Nanobody substitutions against a Pseudomonadota heme-binding protein

The target is a heme-binding protein from Pseudomonadota, possibly a single domain of it: MSSKPVLTLDDARRIAAAAETEAQANGWKVTIAVADDGGHLLYLQRTHDTKFGSVETAIMKAHAAVAFQYATKDSETAVQTGRLIHLALPGVIPAEGGVPLLRDGVVIGGLGISGVRATQDGQIAAAGAAAL

The starting nanobody, numbered sequentially rather than by an antibody scheme: EVQLVESGGGLVQPGGSLRLSCAASGFTDGISSMSWVRQAPGKGLEWVATILVFIGITDYVDSVKGRFTISRDNAKKSLYLQMNSLRAEDTAVYYCAANTMFARISRGNFDYRGQGTLVTVSS

Co-folded model of the target and the binder:
Amino acid sequence: MSSKPVLTLDDARRIAAAAETEAQANGWKVTIAVADDGGHLLYLQRTHDTKFGSVETAIMKAHAAVAFQYATKDSETAVQTGRLIHLALPGVIPAEGGVPLLRDGVVIGGLGISGVRATQDGQIAAAGAAAL
Amino acid sequence: EVQLVESGGGLVQPGGSLRLSCAASGFTDGISSMSWVRQAPGKGLEWVATILVFIGITDYVDSVKGRFTISRDNAKKSLYLQMNSLRAEDTAVYYCAANTMFARISRGNFDYRGQGTLVTVSS
Repeated sequence: MSSKPVLTLDDARRIAAAAETEAQANGWKVTIAVADDGGHLLYLQRTHDTKFGSVETAIMKAHAAVAFQYATKDSETAVQTGRLIHLALPGVIPAEGGVPLLRDGVVIGGLGISGVRATQDGQIAAAGAAAL
Repeated sequence: EVQLVESGGGLVQPGGSLRLSCAASGFTDGISSMSWVRQAPGKGLEWVATILVFIGITDYVDSVKGRFTISRDNAKKSLYLQMNSLRAEDTAVYYCAANTMFARISRGNFDYRGQGTLVTVSS
């Protein structure tokens, strides 16, 4: 039997606060979702004026990053380069903004951002992940 | 097929610095993460650092945090490890490693690994 670090709610709040700071610095309104290492939602925040669609999308991006062990940007790039199967695979979201959260070289959770352009979602995600 | 070739190793005094490079060639599409791992004389393989290629997120083993920096030039597809404040325990063969998006992020199992470059930290 082996062990790995467990992402805590306090960790999730710190990650979300860093993501929120980056979003606020740019005037961007987003939903921020943090998933545990099982891909299940641990923390969610949305400014009241962010469109509803970003809730499910942020959650799906966080989940996909854990489930597939890569950033959702990787799937977006795969589609853009002609690997269209990513549009049909269950659980894949081919849109930048979802990233794995790493500790000690392993995935311990996921972060998903939705609400602005994909590249902007990704910028927010990178800022949030850096606070881990 | 990806080929990884490390360079920049050598002999350095404690407290010194080295910058390792890793040149990637062949079909590099689908590479989603790259790592440095090392093997000290008589020891097992130790994971040092990982970078996620497209988003730039990094992670380090505790013993090198604040001293080592992993980075990547996405245009050249080159991986770097800037090693500062080197210590005797950093003596090892350093390997560049990469995983495709089909692999899980790992400390020890990699789709591709280079031949290594020796770093010796000695007075």

All structures and outcomes here come from computation, and none has been measured.

The first candidate carries D59L in CDR2. The bottom line is far poorer predicted binding than the starting design. The binder's D59 lies against the target's L102 and R103 and hydrogen-bonds to the target backbone at D104 and G105. Leucine is similar in size, but its side chain cannot accept hydrogen bonds. Losing those bonds without adequate replacement is a plausible cause, although the variant cannot be placed reliably enough to check. The starting design remains the current lead.

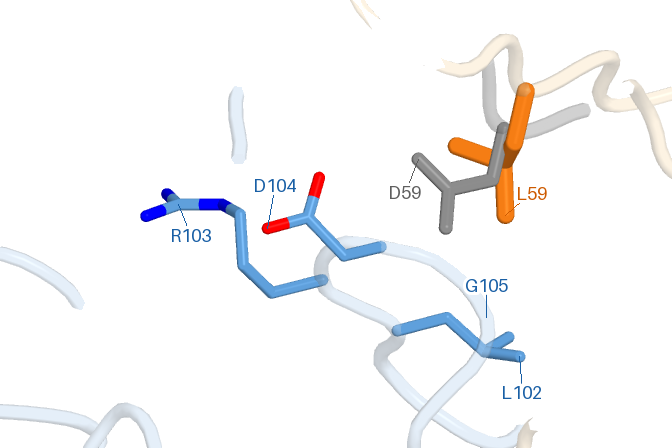
D59L beside target residues L102, R103, D104 and G105, with the old side chain in gray, the new one in orange and the target's residues in blue. In every panel, a dashed line is a polar contact in that particular model; the discussion ignores those that don't recur across predictions.

If we introduce D29R in CDR1 together with L52F in CDR2, the prediction is much looser binding. The binder's D29 only grazes the target's R83, while its L52 rests on the target's P100 and L102. No dependable pose emerges for the variant. Arginine could bring a like charge near the target's R83, and phenylalanine could be too bulky for the leucine's place, but the two effects cannot be separated.

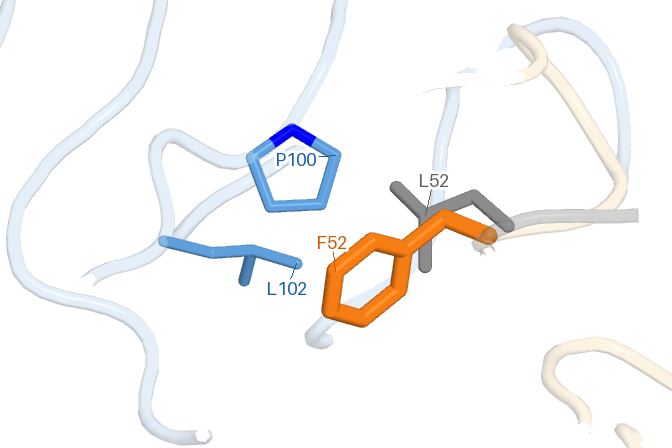
L52F near the target's P100 and L102, with the variant laid onto the earlier pose.

The expected effect of I55V, in CDR2, on affinity is strongly beneficial. Isoleucine contacts the target's A71, V99 and G122, whereas valine keeps A71 and V99 and exchanges G122 for K73. Elsewhere, the binder's S32 gains a hydrogen bond to the target's D74. Valine retains the branched, nonpolar character with one less carbon, which may let the loop settle more comfortably against this surface. This candidate becomes the current lead.

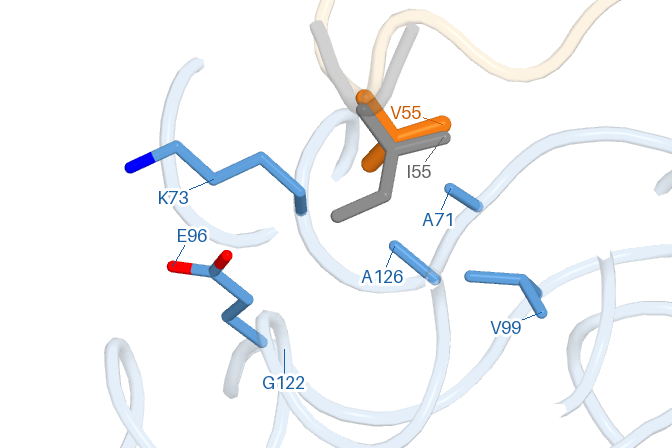
I55V among target residues including A71, K73, V99 and G122.

The effect of M101V in CDR3, judged against the current lead, is a reduction in predicted binding. Methionine touches both Y70 and D74 of the target, while valine reaches only Y70. A long, flexible side chain seems to span a distance here that a short, branched one cannot. The binder keeps M101.

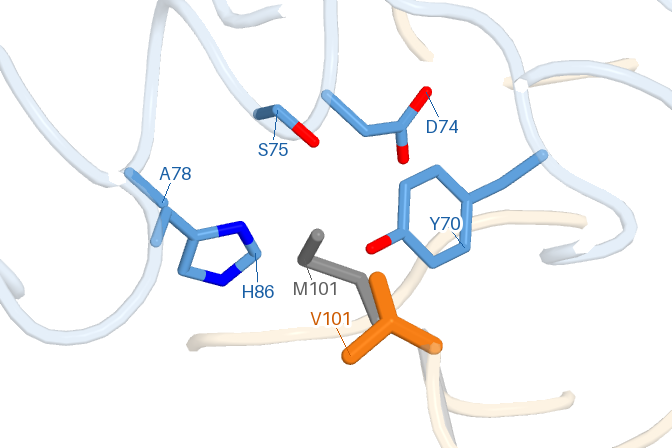
M101V with the target's Y70, D74, S75, A78 and H86.

Owing to R107F in CDR3, the modelled complex weakens sharply. In the current lead, the arginine hydrogen-bonds to the target backbone at S3 and D104 and lies along the target's D104, G105 and V106. Phenylalanine offers bulk but no side-chain donor for backbone oxygens. That probably accounts for the loss, though the variant's placement is too uncertain to describe its contacts. The substitution is dropped.

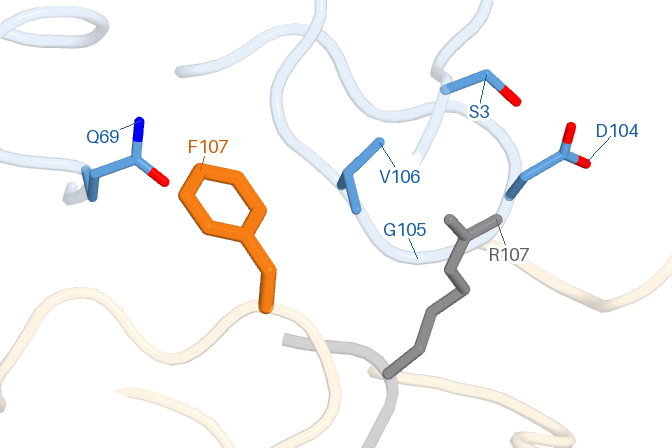
R107F laid onto the earlier pose, near the target's S3, D104, G105 and V106.

The bottom line on L52H, in CDR2, is much poorer predicted binding. Leucine meets the target's P100 and L102, both nonpolar, and the histidine variant has no trustworthy pose. A flat, polar ring is presumably a poor substitute for an aliphatic side chain on this patch. A problem of shape would also fit the earlier candidate containing L52F. The current lead retains L52.

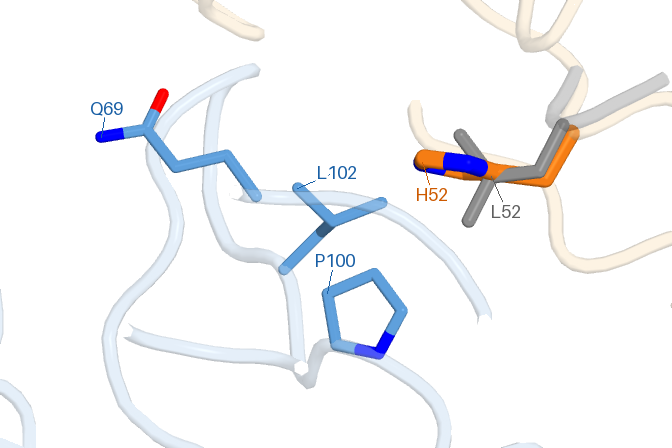
L52H beside the target's Q69, P100 and L102.

If we introduce F54S in CDR2 and T100S in CDR3, we see tighter computed binding. The binder's F54 lies over the target's K73, D74 and T77. Serine still touches K73, adds a backbone hydrogen bond to it, and hydrogen-bonds to D74, while the binder's S32 loses its own bond to that aspartate. A small hydroxyl side chain plausibly suits these charged residues better than a phenyl ring does. Binder position 100 makes no consistent contact in either form, so the contacts point toward position 54, but neither substitution is tested alone. Both are carried into the current lead.

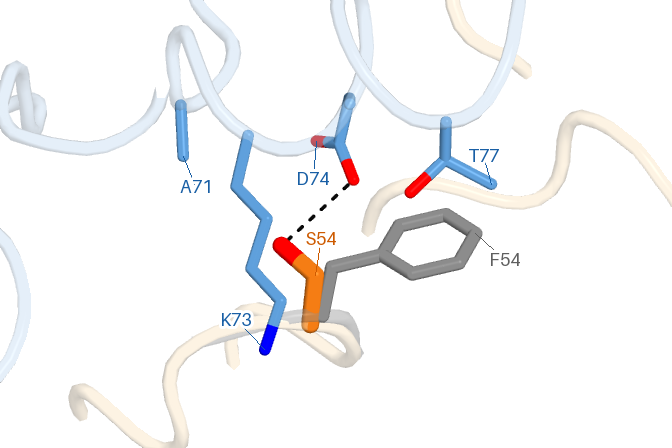
F54S with the target's A71, K73, D74 and T77.

For S54I in CDR2 combined with I105K in CDR3, the predicted effect on affinity is severely detrimental. The binder's I105 makes a backbone hydrogen bond to the target's Q69 and nestles against Q69, P100, L102 and V107. Lysine holds no lasting contact. The nanobody adopts a different pose, in which I54 leaves the target's K73 and D74 and meets Q69, L102 and V107 instead. The pair puts a charge at a largely nonpolar site and removes a hydroxyl from a polar one, and either could drive the rearrangement. Neither is kept.

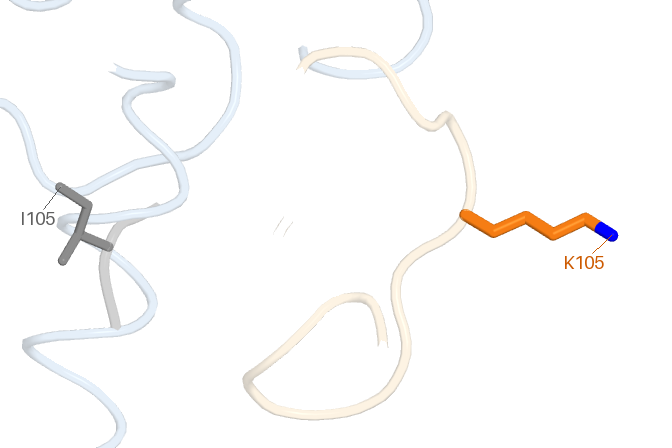
I105K with the old binder laid onto the new pose and no target residue close enough to draw.

The effect of D59M in CDR2 plus M101Y in CDR3, relative to the current lead, is a large reduction in modelled binding. Methionine at 59 touches the target's L101 and L102 but gives up the aspartate's bonds to the target backbone. Tyrosine at 101 keeps the same target partners, Y70 and D74. The pose shifts, bringing the binder's T50, I57 and F102 against the target's L102, A126 and R83, respectively. Meanwhile, the binder's L52 leaves target L102, its V55 leaves target V99, and its S54 loses the backbone bond to target K73. The missing hydrogen bonds or the larger ring could be responsible, and both substitutions are set aside.

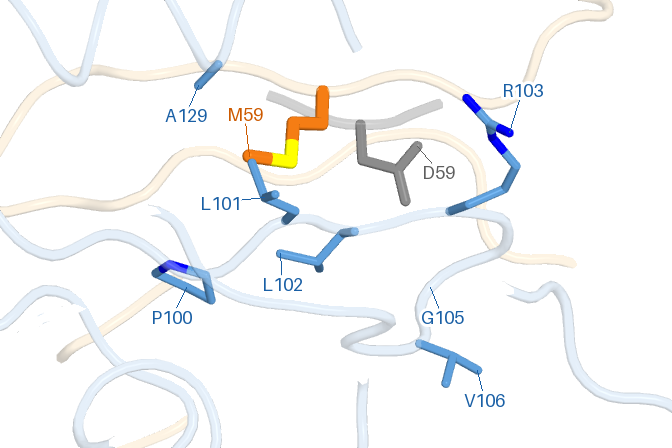
D59M among target residues including L101, L102, R103 and G105.

With D59S in CDR2 and R107Y in CDR3, the complex is predicted to weaken greatly. Serine only brushes the target's L102 and tyrosine finds no stable partner, so both positions lose their hydrogen bonds to the target loop around D104. The binder's S54 loses its backbone bond to target K73, and its I105 loses both the bond to target Q69 and contact with P100. New contacts from the binder's T50, I57 and F102 apparently do not compensate. Releasing the target loop at both positions is a likely explanation, and the current lead stands.

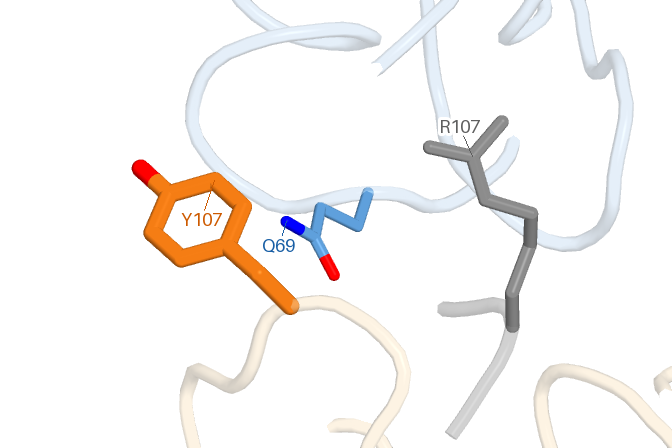
R107Y near the target's Q69, with the old binder laid onto the new pose.

The bottom line on the CDR2 pair L52F and S54N is far poorer computed binding. In the current lead, L52 sits on the target's P100 and L102, and S54 bonds to the target's K73 and D74. The variant cannot be positioned with confidence. Asparagine is still polar, though longer than serine, and its own effect is unknown. Suspicion falls on position 52, since every candidate with an aromatic ring there fares badly. The pair is not retained.

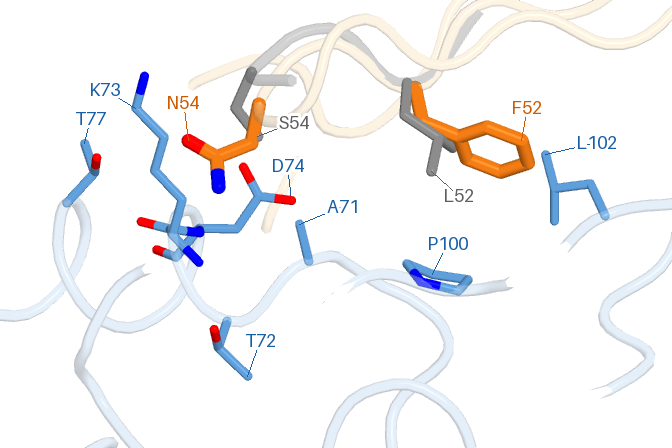
S54N and L52F laid onto the earlier pose, near target residues including K73, D74, P100 and L102.

If we introduce G30Y in CDR1 and D59Y in CDR2, we can expect tighter binding. The binder's G30 has no regular contact, whereas Y30 hydrogen-bonds to the target's D74 and lies against D74 and T77. At position 59, tyrosine trades the aspartate's bonds for one to the backbone of the target's P100, and it contacts the target's L101, L102 and L132. Tyrosine may suit this site because it covers nonpolar surface while still bonding to the backbone. The binder's D62 also no longer sits close to the like-charged target D104.

Nearby, the binder's T50 and I57 gain contacts with target L102 and A126, while its L52 and V55 lose target L102 and V99. The same exchanges occur in the D59M candidate, so they are unlikely to explain the gain alone. The credit cannot be divided between the tyrosines, and both join the current lead.

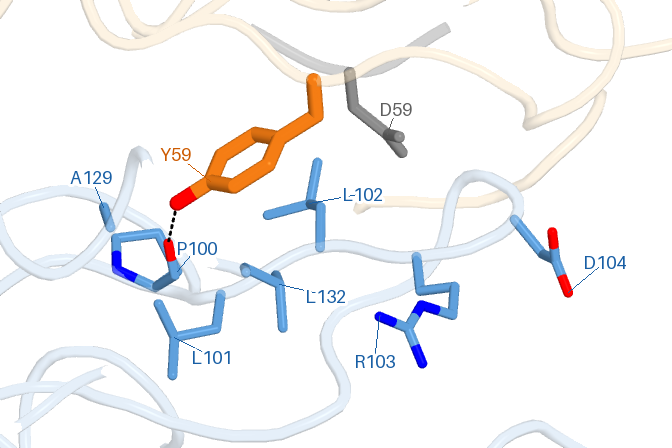
D59Y among target residues including P100, L101, L102 and L132.

The predicted effect of Y59I, in CDR2, on affinity is detrimental. Isoleucine retains the target's L102 but loses L101, L132 and the hydrogen bond to the P100 backbone. Farther away, the binder's I105 parts from the target's Q69 and V107, although its S32 picks up target Y70. This single substitution supports a role for tyrosine's reach and hydroxyl, and it agrees with D59L in suggesting that nonpolar character alone is insufficient. Y59 stays.

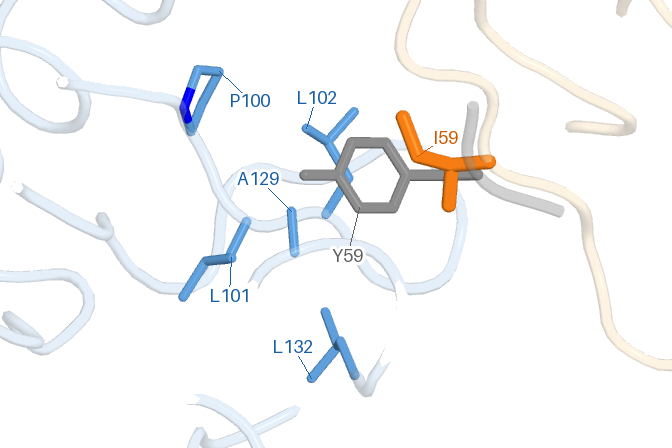
Y59I beside the target's P100, L101, L102, A129 and L132.

Judged against the current lead, the effect of S54Y in CDR2 with F102Q in CDR3 is a reduction in expected binding. Tyrosine at 54 rests on the target's D74 and T77, much as the original phenylalanine does, without serine's hydrogen bond to D74 or its contact with K73. The binder's F102 only skims the target's R83, and glutamine there makes no persistent contact. The binder's R107 also loses its bond to the backbone of target D104. The result fits a preference for serine at 54, but F102Q may contribute. Neither goes forward.

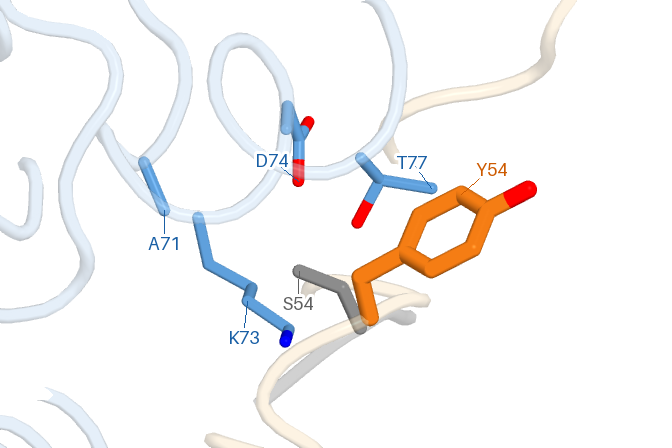
S54Y with the target's A71, K73, D74 and T77.

With R104Q in CDR3, the modelled complex holds about as well as before. Both arginine and glutamine make only glancing contact with the target's Q69, so the positive charge seems to contribute little at this position. The current lead is unchanged.

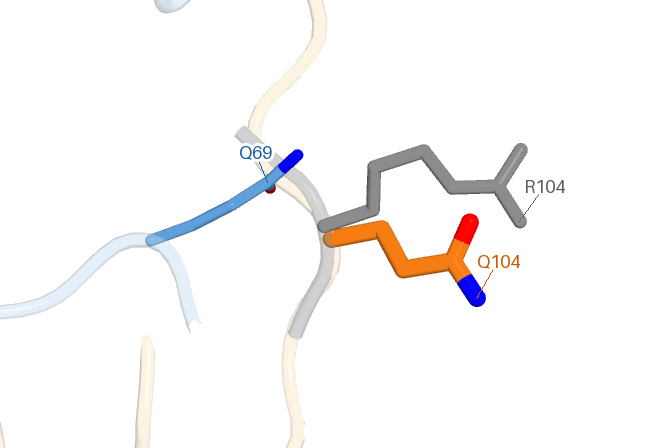
R104Q beside the target's Q69.

The bottom line on M101P, in CDR3, is poorer predicted binding. Like valine, proline keeps the target's Y70 but loses D74. The binder's F102 gains contacts with the target's Y70, H86 and L89, while its I105 loses target Q69, including the backbone hydrogen bond, and V107. Proline is short and restricts the backbone, so it may both fall short of the aspartate and reshape the loop. M101 is retained.

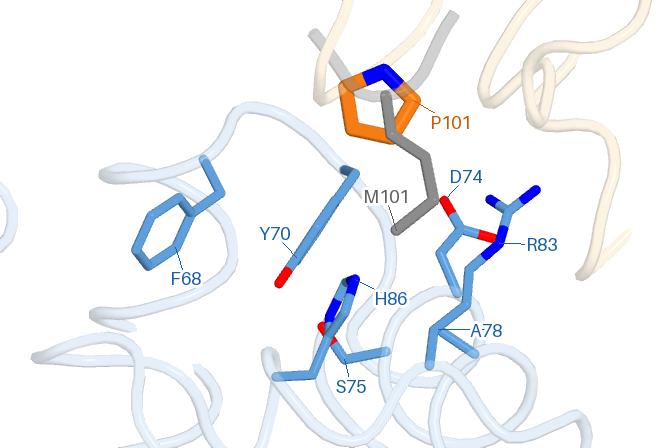
M101P among target residues including Y70, D74 and H86.

The best design overall carries G30Y, F54S, I55V, D59Y and T100S. Its interface is modelled with confidence, and it is predicted to bind far better than the start.

Its sequence is: EVQLVESGGGLVQPGGSLRLSCAASGFTDYISSMSWVRQAPGKGLEWVATILVSVGITYYVDSVKGRFTISRDNAKKSLYLQMNSLRAEDTAVYYCAANSMFARISRGNFDYRGQGTLVTVSS

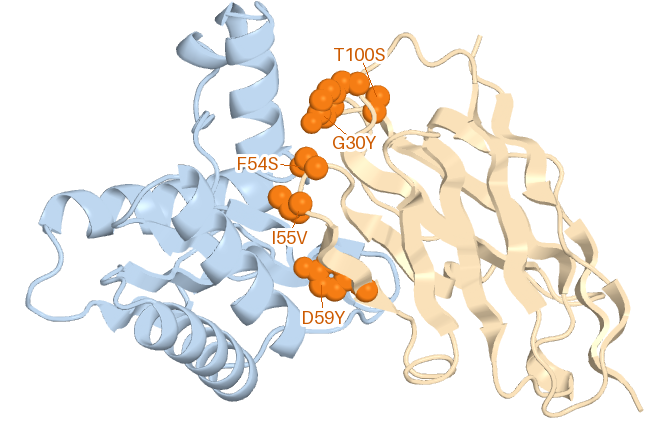
The whole final complex, with the target in pale blue, the binder in pale orange and the side chains that differ from the start as orange spheres.

The predictions favor a binder that covers the target's nonpolar surface from V99 to V107 while hydrogen-bonding to the backbone there. On the binder, that means leucine at 52, valine in preference to isoleucine at 55, isoleucine at 105, and arginine at 107 to reach the backbone of target D104. Tyrosine at 59 supplies both kinds of contact. Around the target's Y70, K73 and D74, the favored set is a long, flexible methionine at 101, a small polar serine at 54 and a tyrosine at 30, although the last two are only assessed alongside other substitutions.

The predictions disfavor aromatic rings at binder positions 52 and 107, purely aliphatic side chains at 59, and short ones at 101. On the weaker evidence of paired substitutions, they also disfavor larger residues at 54 and lysine at 105. Binder position 104, at the edge of the interface, accepts glutamine with little expected change in binding.